# Fitting a minibinder to mRNA-capping enzyme subunit beta

This site on mRNA-capping enzyme subunit beta from Nosematidae poses a mixed chemical problem: a binder must accommodate nonpolar side chains, charged neighbours and the exposed backbone of a strand. All structures and binding effects described here are computed, not measured.

Target sequence: MEFLNSKRNTTTDVWEIIKSELAGTSSVKYEVEARLGRIHSKDTDSRLHLNSLTPVIFRKLPRKYVFVPGVDKWDIKPMQKGLESFPMETMQDCFKYLSDGNRIRYVNNRLIFCEKKRKIKVLDIYFPEMKYDVRISVMTEEKQMGRMSNSKVNFVRHRDRTSYNDGVFNYDFTVVTNEDTVTYEVEIEVDDPNYSIERFIRRFTELNVQKRM

Starting 70-residue binder: SDVIERVERMSEEELKESNRELIDTLFEWVDQGPIFIVPVYPKDRVVVIEIKEDDTPEEIREKLRKLLKM

Folding the sequences together gives this model.
Amino acid sequence: MEFLNSKRNTTTDVWEIIKSELAGTSSVKYEVEARLGRIHSKDTDSRLHLNSLTPVIFRKLPRKYVFVPGVDKWDIKPMQKGLESFPMETMQDCFKYLSDGNRIRYVNNRLIFCEKKRKIKVLDIYFPEMKYDVRISVMTEEKQMGRMSNSKVNFVRHRDRTSYNDGVFNYDFTVVTNEDTVTYEVEIEVDDPNYSIERFIRRFTELNVQKRM
Amino acid sequence: SDVIERVERMSEEELKESNRELIDTLFEWVDQGPIFIVPVYPKDRVVVIEIKEDDTPEEIREKLRKLLKM
Repeated sequence: MEFLNSKRNTTTDVWEIIKSELAGTSSVKYEVEARLGRIHSKDTDSRLHLNSLTPVIFRKLPRKYVFVPGVDKWDIKPMQKGLESFPMETMQDCFKYLSDGNRIRYVNNRLIFCEKKRKIKVLDIYFPEMKYDVRISVMTEEKQMGRMSNSKVNFVRHRDRTSYNDGVFNYDFTVVTNEDTVTYEVEIEVDDPNYSIERFIRRFTELNVQKRM
Repeated sequence: SDVIERVERMSEEELKESNRELIDTLFEWVDQGPIFIVPVYPKDRVVVIEIKEDDTPEEIREKLRKLLKM
């Protein structure tokens, strides 16, 4: 057990903990991303509320909580406005998620790849002063060259994505359509494996929305 | 918005009550193991609690009790 020095700025100490948890992830081996969303209580069907003065970091959510990716539609354009000076690309694709844990990506009805991602580390960060929470995921991927015969398709996600790139991070704004639902997902993906963890933290906190008083 | 500004505007009693409410919630989760890292504030300093993966429920309770006494 270690206590951080209590004489320092509390926000700085929390960021140092996140930096420590992400140490060693500046490598081509890992995919690192941050997704905006809400830590959702299954019991109350609402966002987690904690009487905390600073962010709270979860290595594992308490049993009755799940992270639900997505933001309100009307927050998208304000978030994009701060990114308009960066190169921008759009893309549409379709992912089929299989019962064996693989996913198949299609673009224009053509199979592009099949892959399986392995989660190495997940951190969920509750932001008491922000509208959204953040899930940070560190993953590795295994490309699959074989057939996916005999595996059932569990669900299909249609994606309409706009991405901004500042040379280090991709800022992805995706409208995701499942048969009956539309969600608005916002992610920051590390594009440069030599990224600064401090800059990554700053970027996903700057993209977030302050709570109205 | 700035945690330091909020802490400086709060009385010592308000900080203790705020910490107590948070810590009471954390006691509800203690049996689920080392799931979180939480800052807790005495008025003139910041205390951060890290619940380690090998902490037992009783070790977690002891950490939380010590914070209530600060």

Each candidate is compared with the working design, the best so far. Edits always name binder residues.

## The binder's strands and their surroundings

Problem: R45G removes a second-strand arginine that only grazes target S6. Characterise its predicted effect on binding.

Solution: Favourable: predicted binding improves, and R45G enters the working design. Glycine makes no lasting contact, while target R59 trades its salt bridge to binder E50 for contacts with binder P34 and E53. The benefit may be indirect.

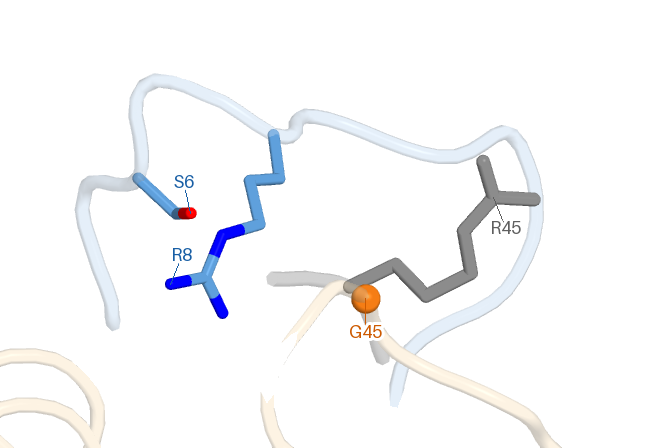
R45G near target S6 and R8, with the old side chain gray, the new residue orange and target residues blue. Only one of the repeated predictions is pictured each time, with dashes for its possible hydrogen bonds; the description keeps to bonds found in a majority of the models.

Problem: Y41R replaces a first-strand tyrosine resting against target L53 and T54. Does it compromise modelled binding?

Solution: Yes, modelled binding suffers. Arginine keeps only the target L53 contact, and the binder shifts. A flat ring probably suits this patch better than a flexible, charged chain.

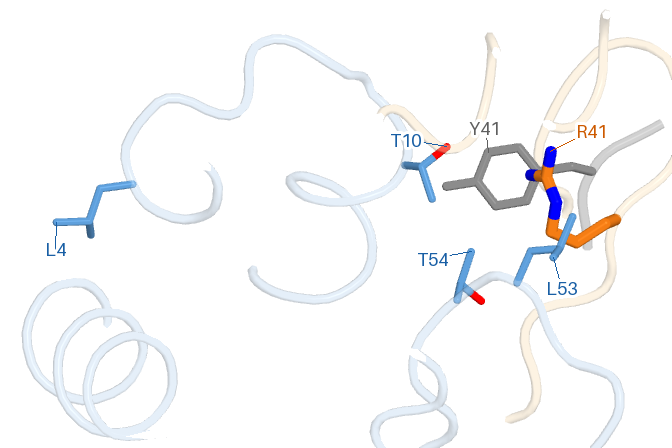
Y41R with target L4, T10, L53 and T54.

Problem: V7L/Y41S changes that tyrosine along with a first-helix valine that brushes target L53. What is the expected affinity change?

Solution: A decrease is expected. Both new residues meet target L53, but position 41 again loses target T54 and the pose moves. Losing the ring could explain both results, though these two edits are not separated.

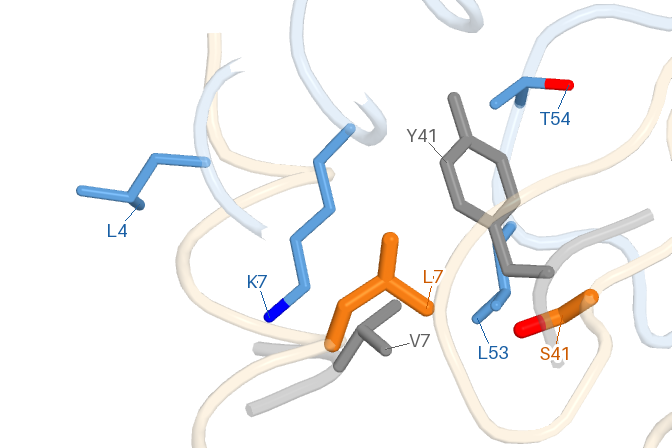
V7L/Y41S with target L4, K7, L53 and T54.

Problem: E53F replaces a loop glutamate that pairs with target R59 but lies near the like-charged target E21. Does it strengthen predicted binding?

Solution: No, predicted binding gets weaker. Phenylalanine contacts target I17, E21, I57 and R59, but the binder shifts and its second helix loses contacts with target N51. The added packing apparently cannot offset this movement and the lost salt bridge.

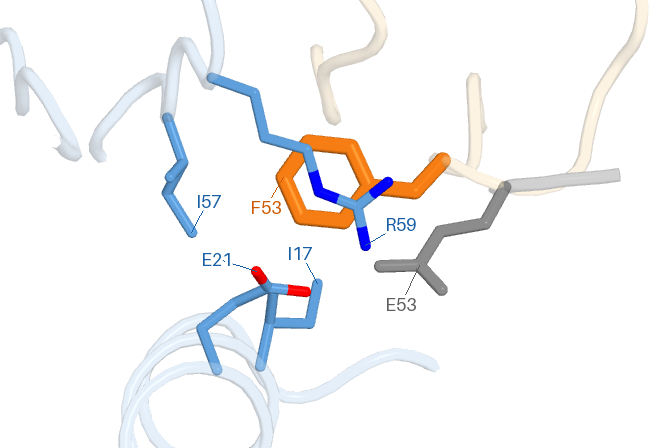
E53F with target I17, E21, I57 and R59, the old binder overlaid on the new pose.

## The helices and the patch around target F58

Problem: W29S replaces a second-helix tryptophan nestled among target L48, L50, F58, P62 and Y65. Is this candidate a predicted improvement?

Solution: No, it is a large step backward in the prediction, with no reliable bound arrangement. Serine is probably too small and polar to cover this hydrophobic surface.

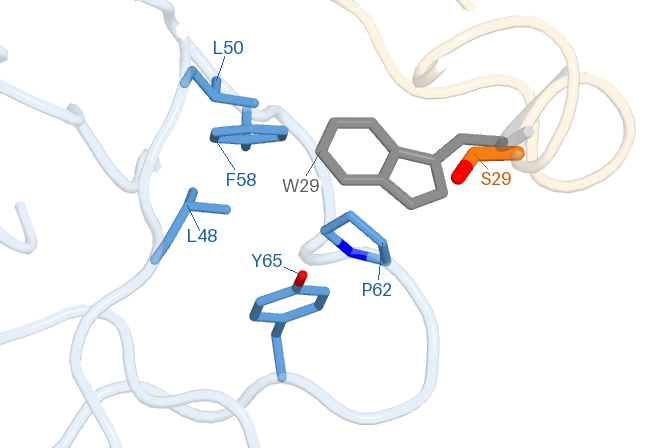
W29S overlaid on the earlier pose, with target L48, L50, F58, P62 and Y65.

Problem: R6Y replaces a first-helix arginine that forms a salt bridge with target E129. Characterise its computed effect.

Solution: Neutral: computed binding is essentially unaltered. Tyrosine leans on target L53 instead, suggesting that the charge pair is replaceable.

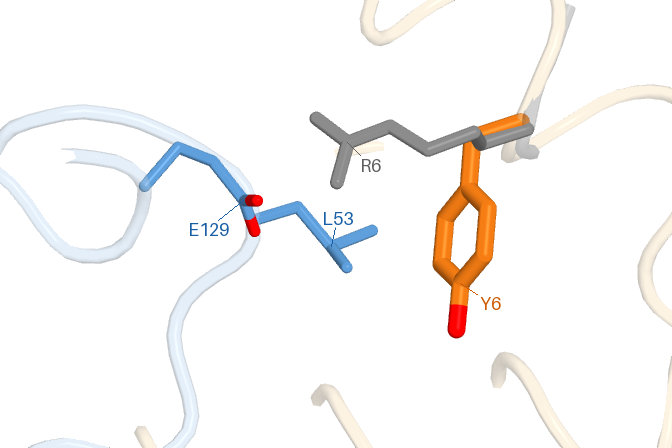
R6Y with target L53 and E129.

Problem: F36D replaces a first-strand phenylalanine lying against target F58. Does it compromise predicted binding?

Solution: Yes, severely, and the binder can no longer be placed with confidence. Burying a carboxylate against an aromatic ring would strip away its water with little in return, a likely cause.

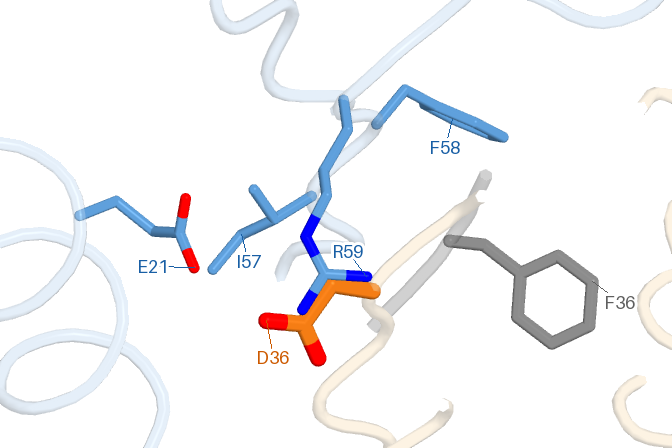
F36D overlaid on the earlier pose, with target E21, I57, F58 and R59.

Problem: L22S shortens a second-helix leucine that sits against target N51 and S52. What is the expected affinity change?

Solution: A large expected decrease, with no dependable pose. Although these target loop residues are polar, leucine's bulk may be needed to seat the helix against them.

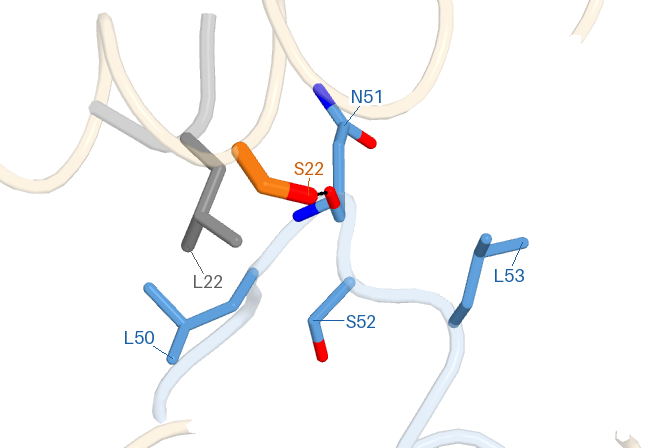
L22S with target L50, N51, S52 and L53.

Problem: L22N puts an amide in place of the same leucine beside target N51 and S52. Does it strengthen modelled binding?

Solution: No, modelled binding gets far weaker, and the placement is again uncertain. Asparagine is nearer leucine's size, so the two results suggest that nonpolar character matters here.

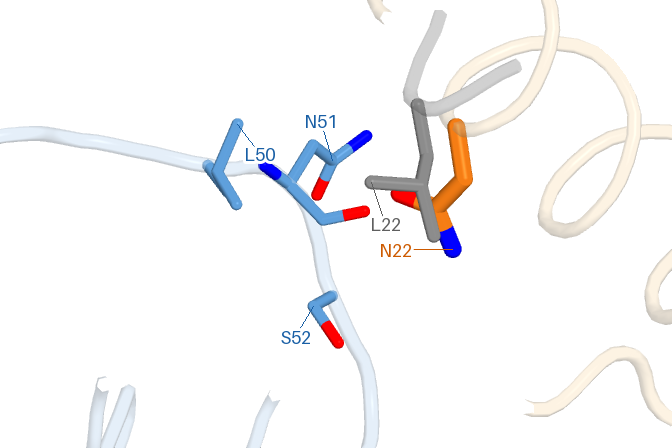
L22N with target L50, N51 and S52.

Problem: R6M removes the charge that pairs with target E129. Is it a predicted improvement over the working design?

Solution: No, it is predicted to be on par. Methionine still touches target E129 without a salt bridge, further evidence that this bridge adds little.

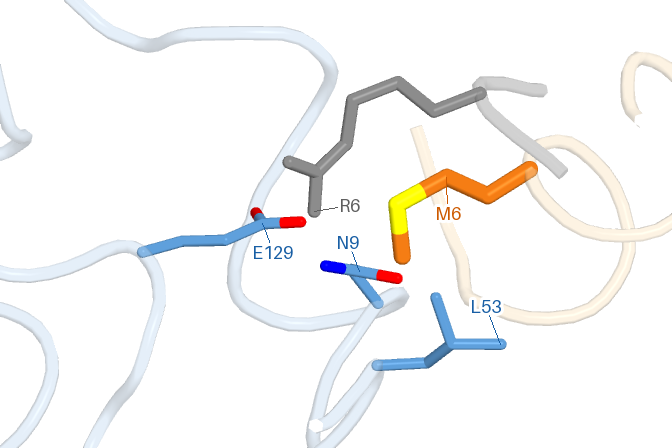
R6M with target N9, L53 and E129.

## The target's strand edge and adjoining loop

Problem: I35Q replaces a first-strand isoleucine that contacts target K60 and P62 and shares a backbone hydrogen bond with target R59. Characterise its predicted effect.

Solution: Strongly favourable: predicted binding improves greatly, and I35Q is carried forward. Glutamine lies along target R59 and K60, its backbone bonding to both. Binder S18 and D31 also gain hydrogen bonds to target N51 and R63, respectively. A long polar side chain plausibly suits these charged neighbours and lets the strands pair more fully.

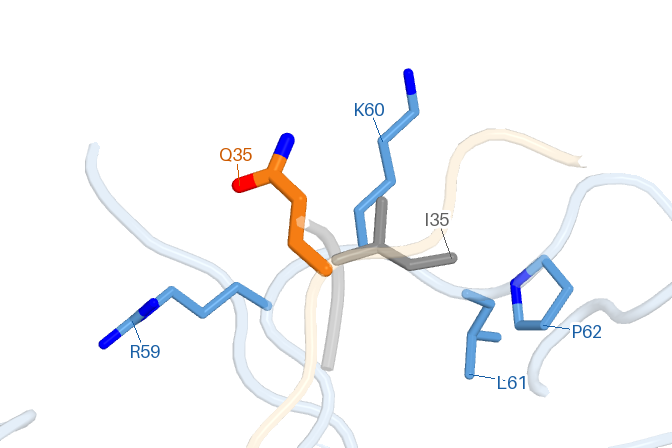
I35Q with target R59, K60, L61 and P62.

Problem: E50D shortens a second-strand glutamate that now forms a salt bridge with target R59. Does it compromise computed binding?

Solution: No, computed binding roughly matches the working design. Aspartate keeps the bridge, so either length seems able to reach.

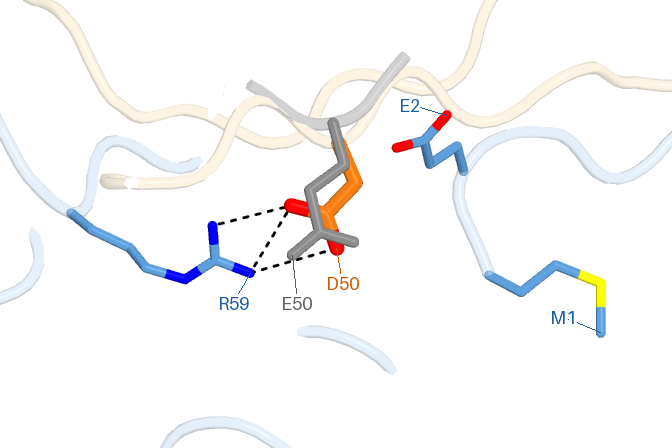
E50D with target M1, E2 and R59.

Problem: L15I alters a second-helix leucine in faint contact with target L53. What is the expected affinity change?

Solution: Affinity is expected to fall. Isoleucine has no persistent target contact, though so small a loss explains little. Branching nearer the backbone may suit the helix less well.

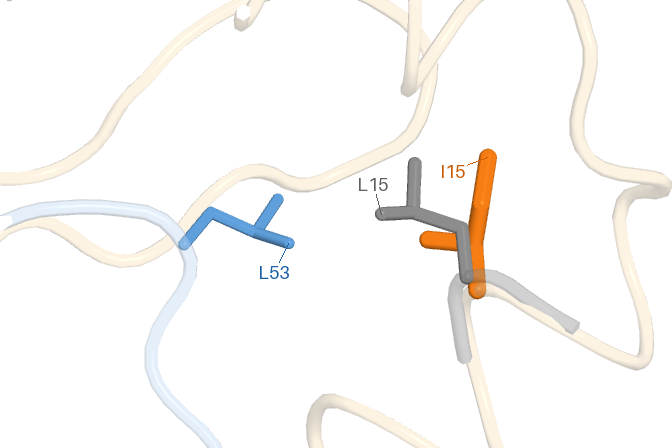
L15I with target L53.

Problem: Q35N/E50R shortens the glutamine beside target R59 and K60 and reverses the charge paired with that arginine. Does it strengthen predicted binding?

Solution: No, predicted binding weakens. Asparagine keeps the backbone pairing and adds a hydrogen bond to target R59. The new arginine bridges to target E2 and E21 but sits near the positive target R59. Repulsion may outweigh these gains, although neither edit is tested alone.

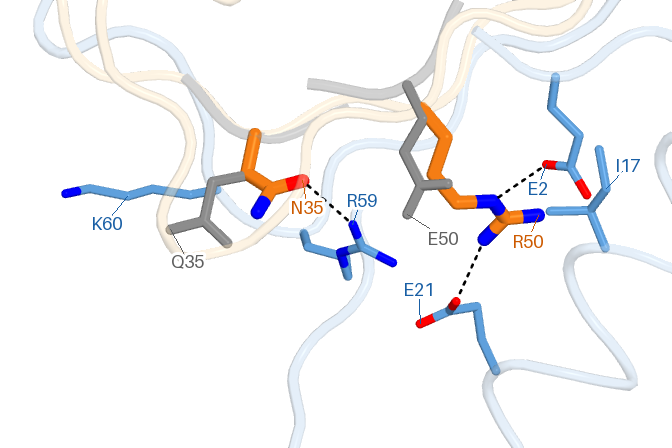
Q35N/E50R with target E2, I17, E21, R59 and K60.

## The target's N-terminal region and the binder's sheet

Problem: P42Y replaces a first-strand proline that has no regular contact with the target. Is this candidate a predicted improvement?

Solution: Yes, predicted binding improves, and P42Y joins the working design. Tyrosine has no regular partner in this candidate either, and binder Y41 loses target L53, so the contacts do not explain the gain.

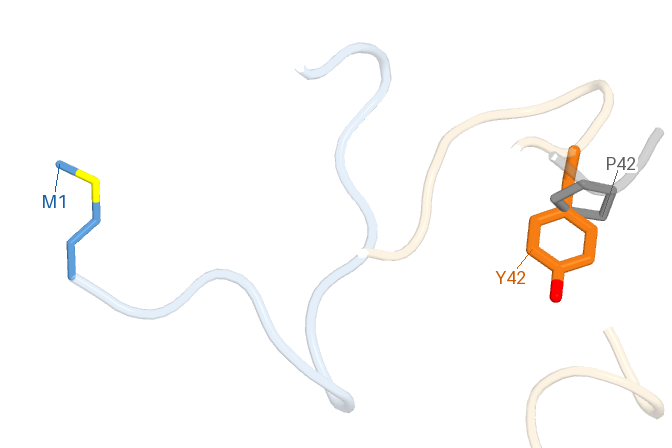
P42Y with target M1.

Problem: I4Y enlarges a first-helix isoleucine resting on target T11. Characterise its modelled effect.

Solution: Neutral: modelled binding hardly changes. Tyrosine merely skims target T10 and T11, suggesting a peripheral position.

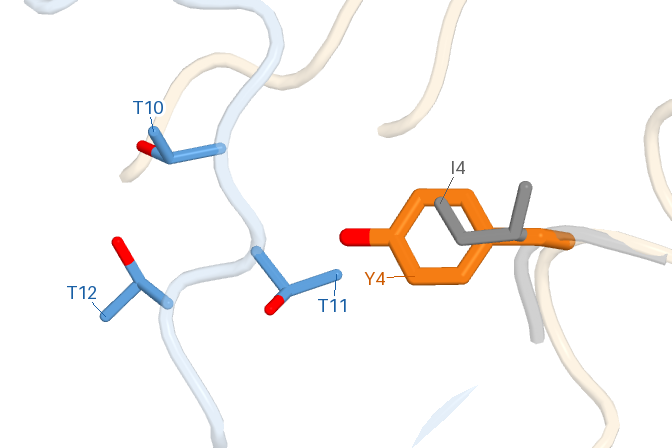
I4Y with target T10, T11 and T12.

Problem: F36L/I49L changes the phenylalanine against target F58 and a second-strand isoleucine without a stable target partner. Does it compromise predicted binding?

Solution: No, it is a predicted improvement, and both edits are kept. Binder L36 still meets target F58, while binder L49 grazes target M1. Binder I37 gains contacts with target E21 and I57, and binder P39 with target V14. The strand may settle more closely, but neither edit can be credited alone.

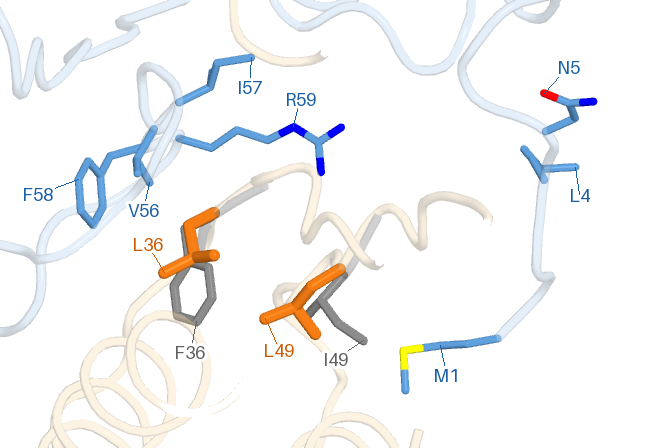
F36L/I49L with target M1, L4, N5, V56, I57, F58 and R59.

Problem: L67F enlarges a third-helix leucine touching target M1. What is the expected affinity change?

Solution: None to speak of is expected. Phenylalanine loses that contact, and binder V46 loses its backbone pairing with target L4, so these contacts may contribute little.

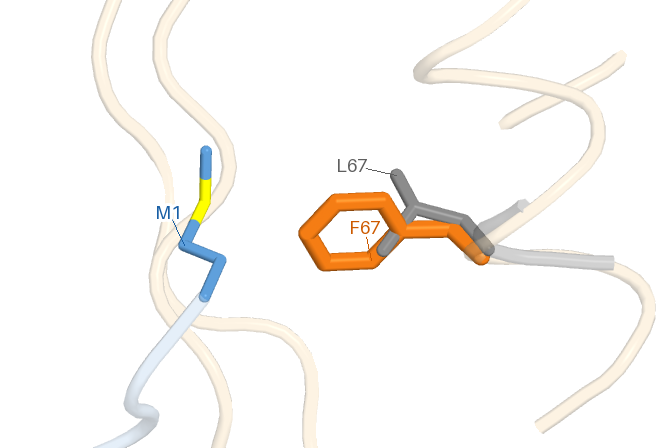
L67F with target M1.

## The whole interface

The best design carries I35Q/F36L/P42Y/R45G/I49L. It is predicted to bind far better than the start, with a confidently modelled interface.

Final sequence: SDVIERVERMSEEELKESNRELIDTLFEWVDQGPQLIVPVYYKDGVVVLEIKEDDTPEEIREKLRKLLKM

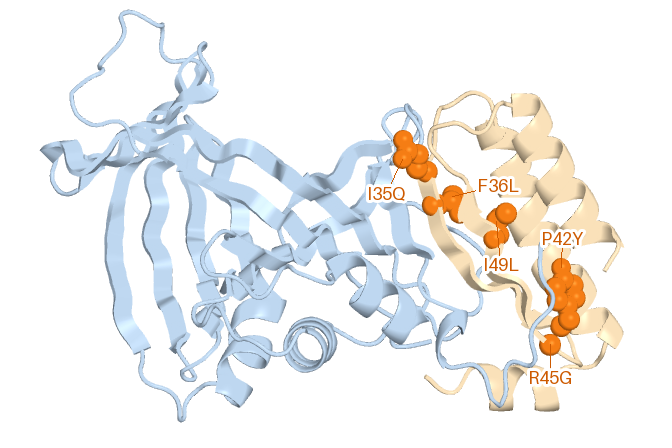
The final complex, with the target pale blue, the binder pale orange and side chains that differ from the start as orange spheres.

The predictions favor three hydrophobic anchors on the binder: a large aromatic at 29 for the patch around target F58, leucine at 22 against the loop around target N51, and a nonpolar residue at 36, which need not be aromatic. Beside them, they favor glutamine at binder 35, paired through its backbone with target R59 and K60, and tyrosine at binder 41 against target T54. Binder L15, Y42 and G45 are preferred for less clear reasons, while positions 4, 6 and 67 tolerate the changes tried.

The predictions also favor keeping binder 50 and 53 acidic near target R59, though the evidence at 50 comes from a paired edit. Above all, they argue against small polar or charged side chains at the three anchors.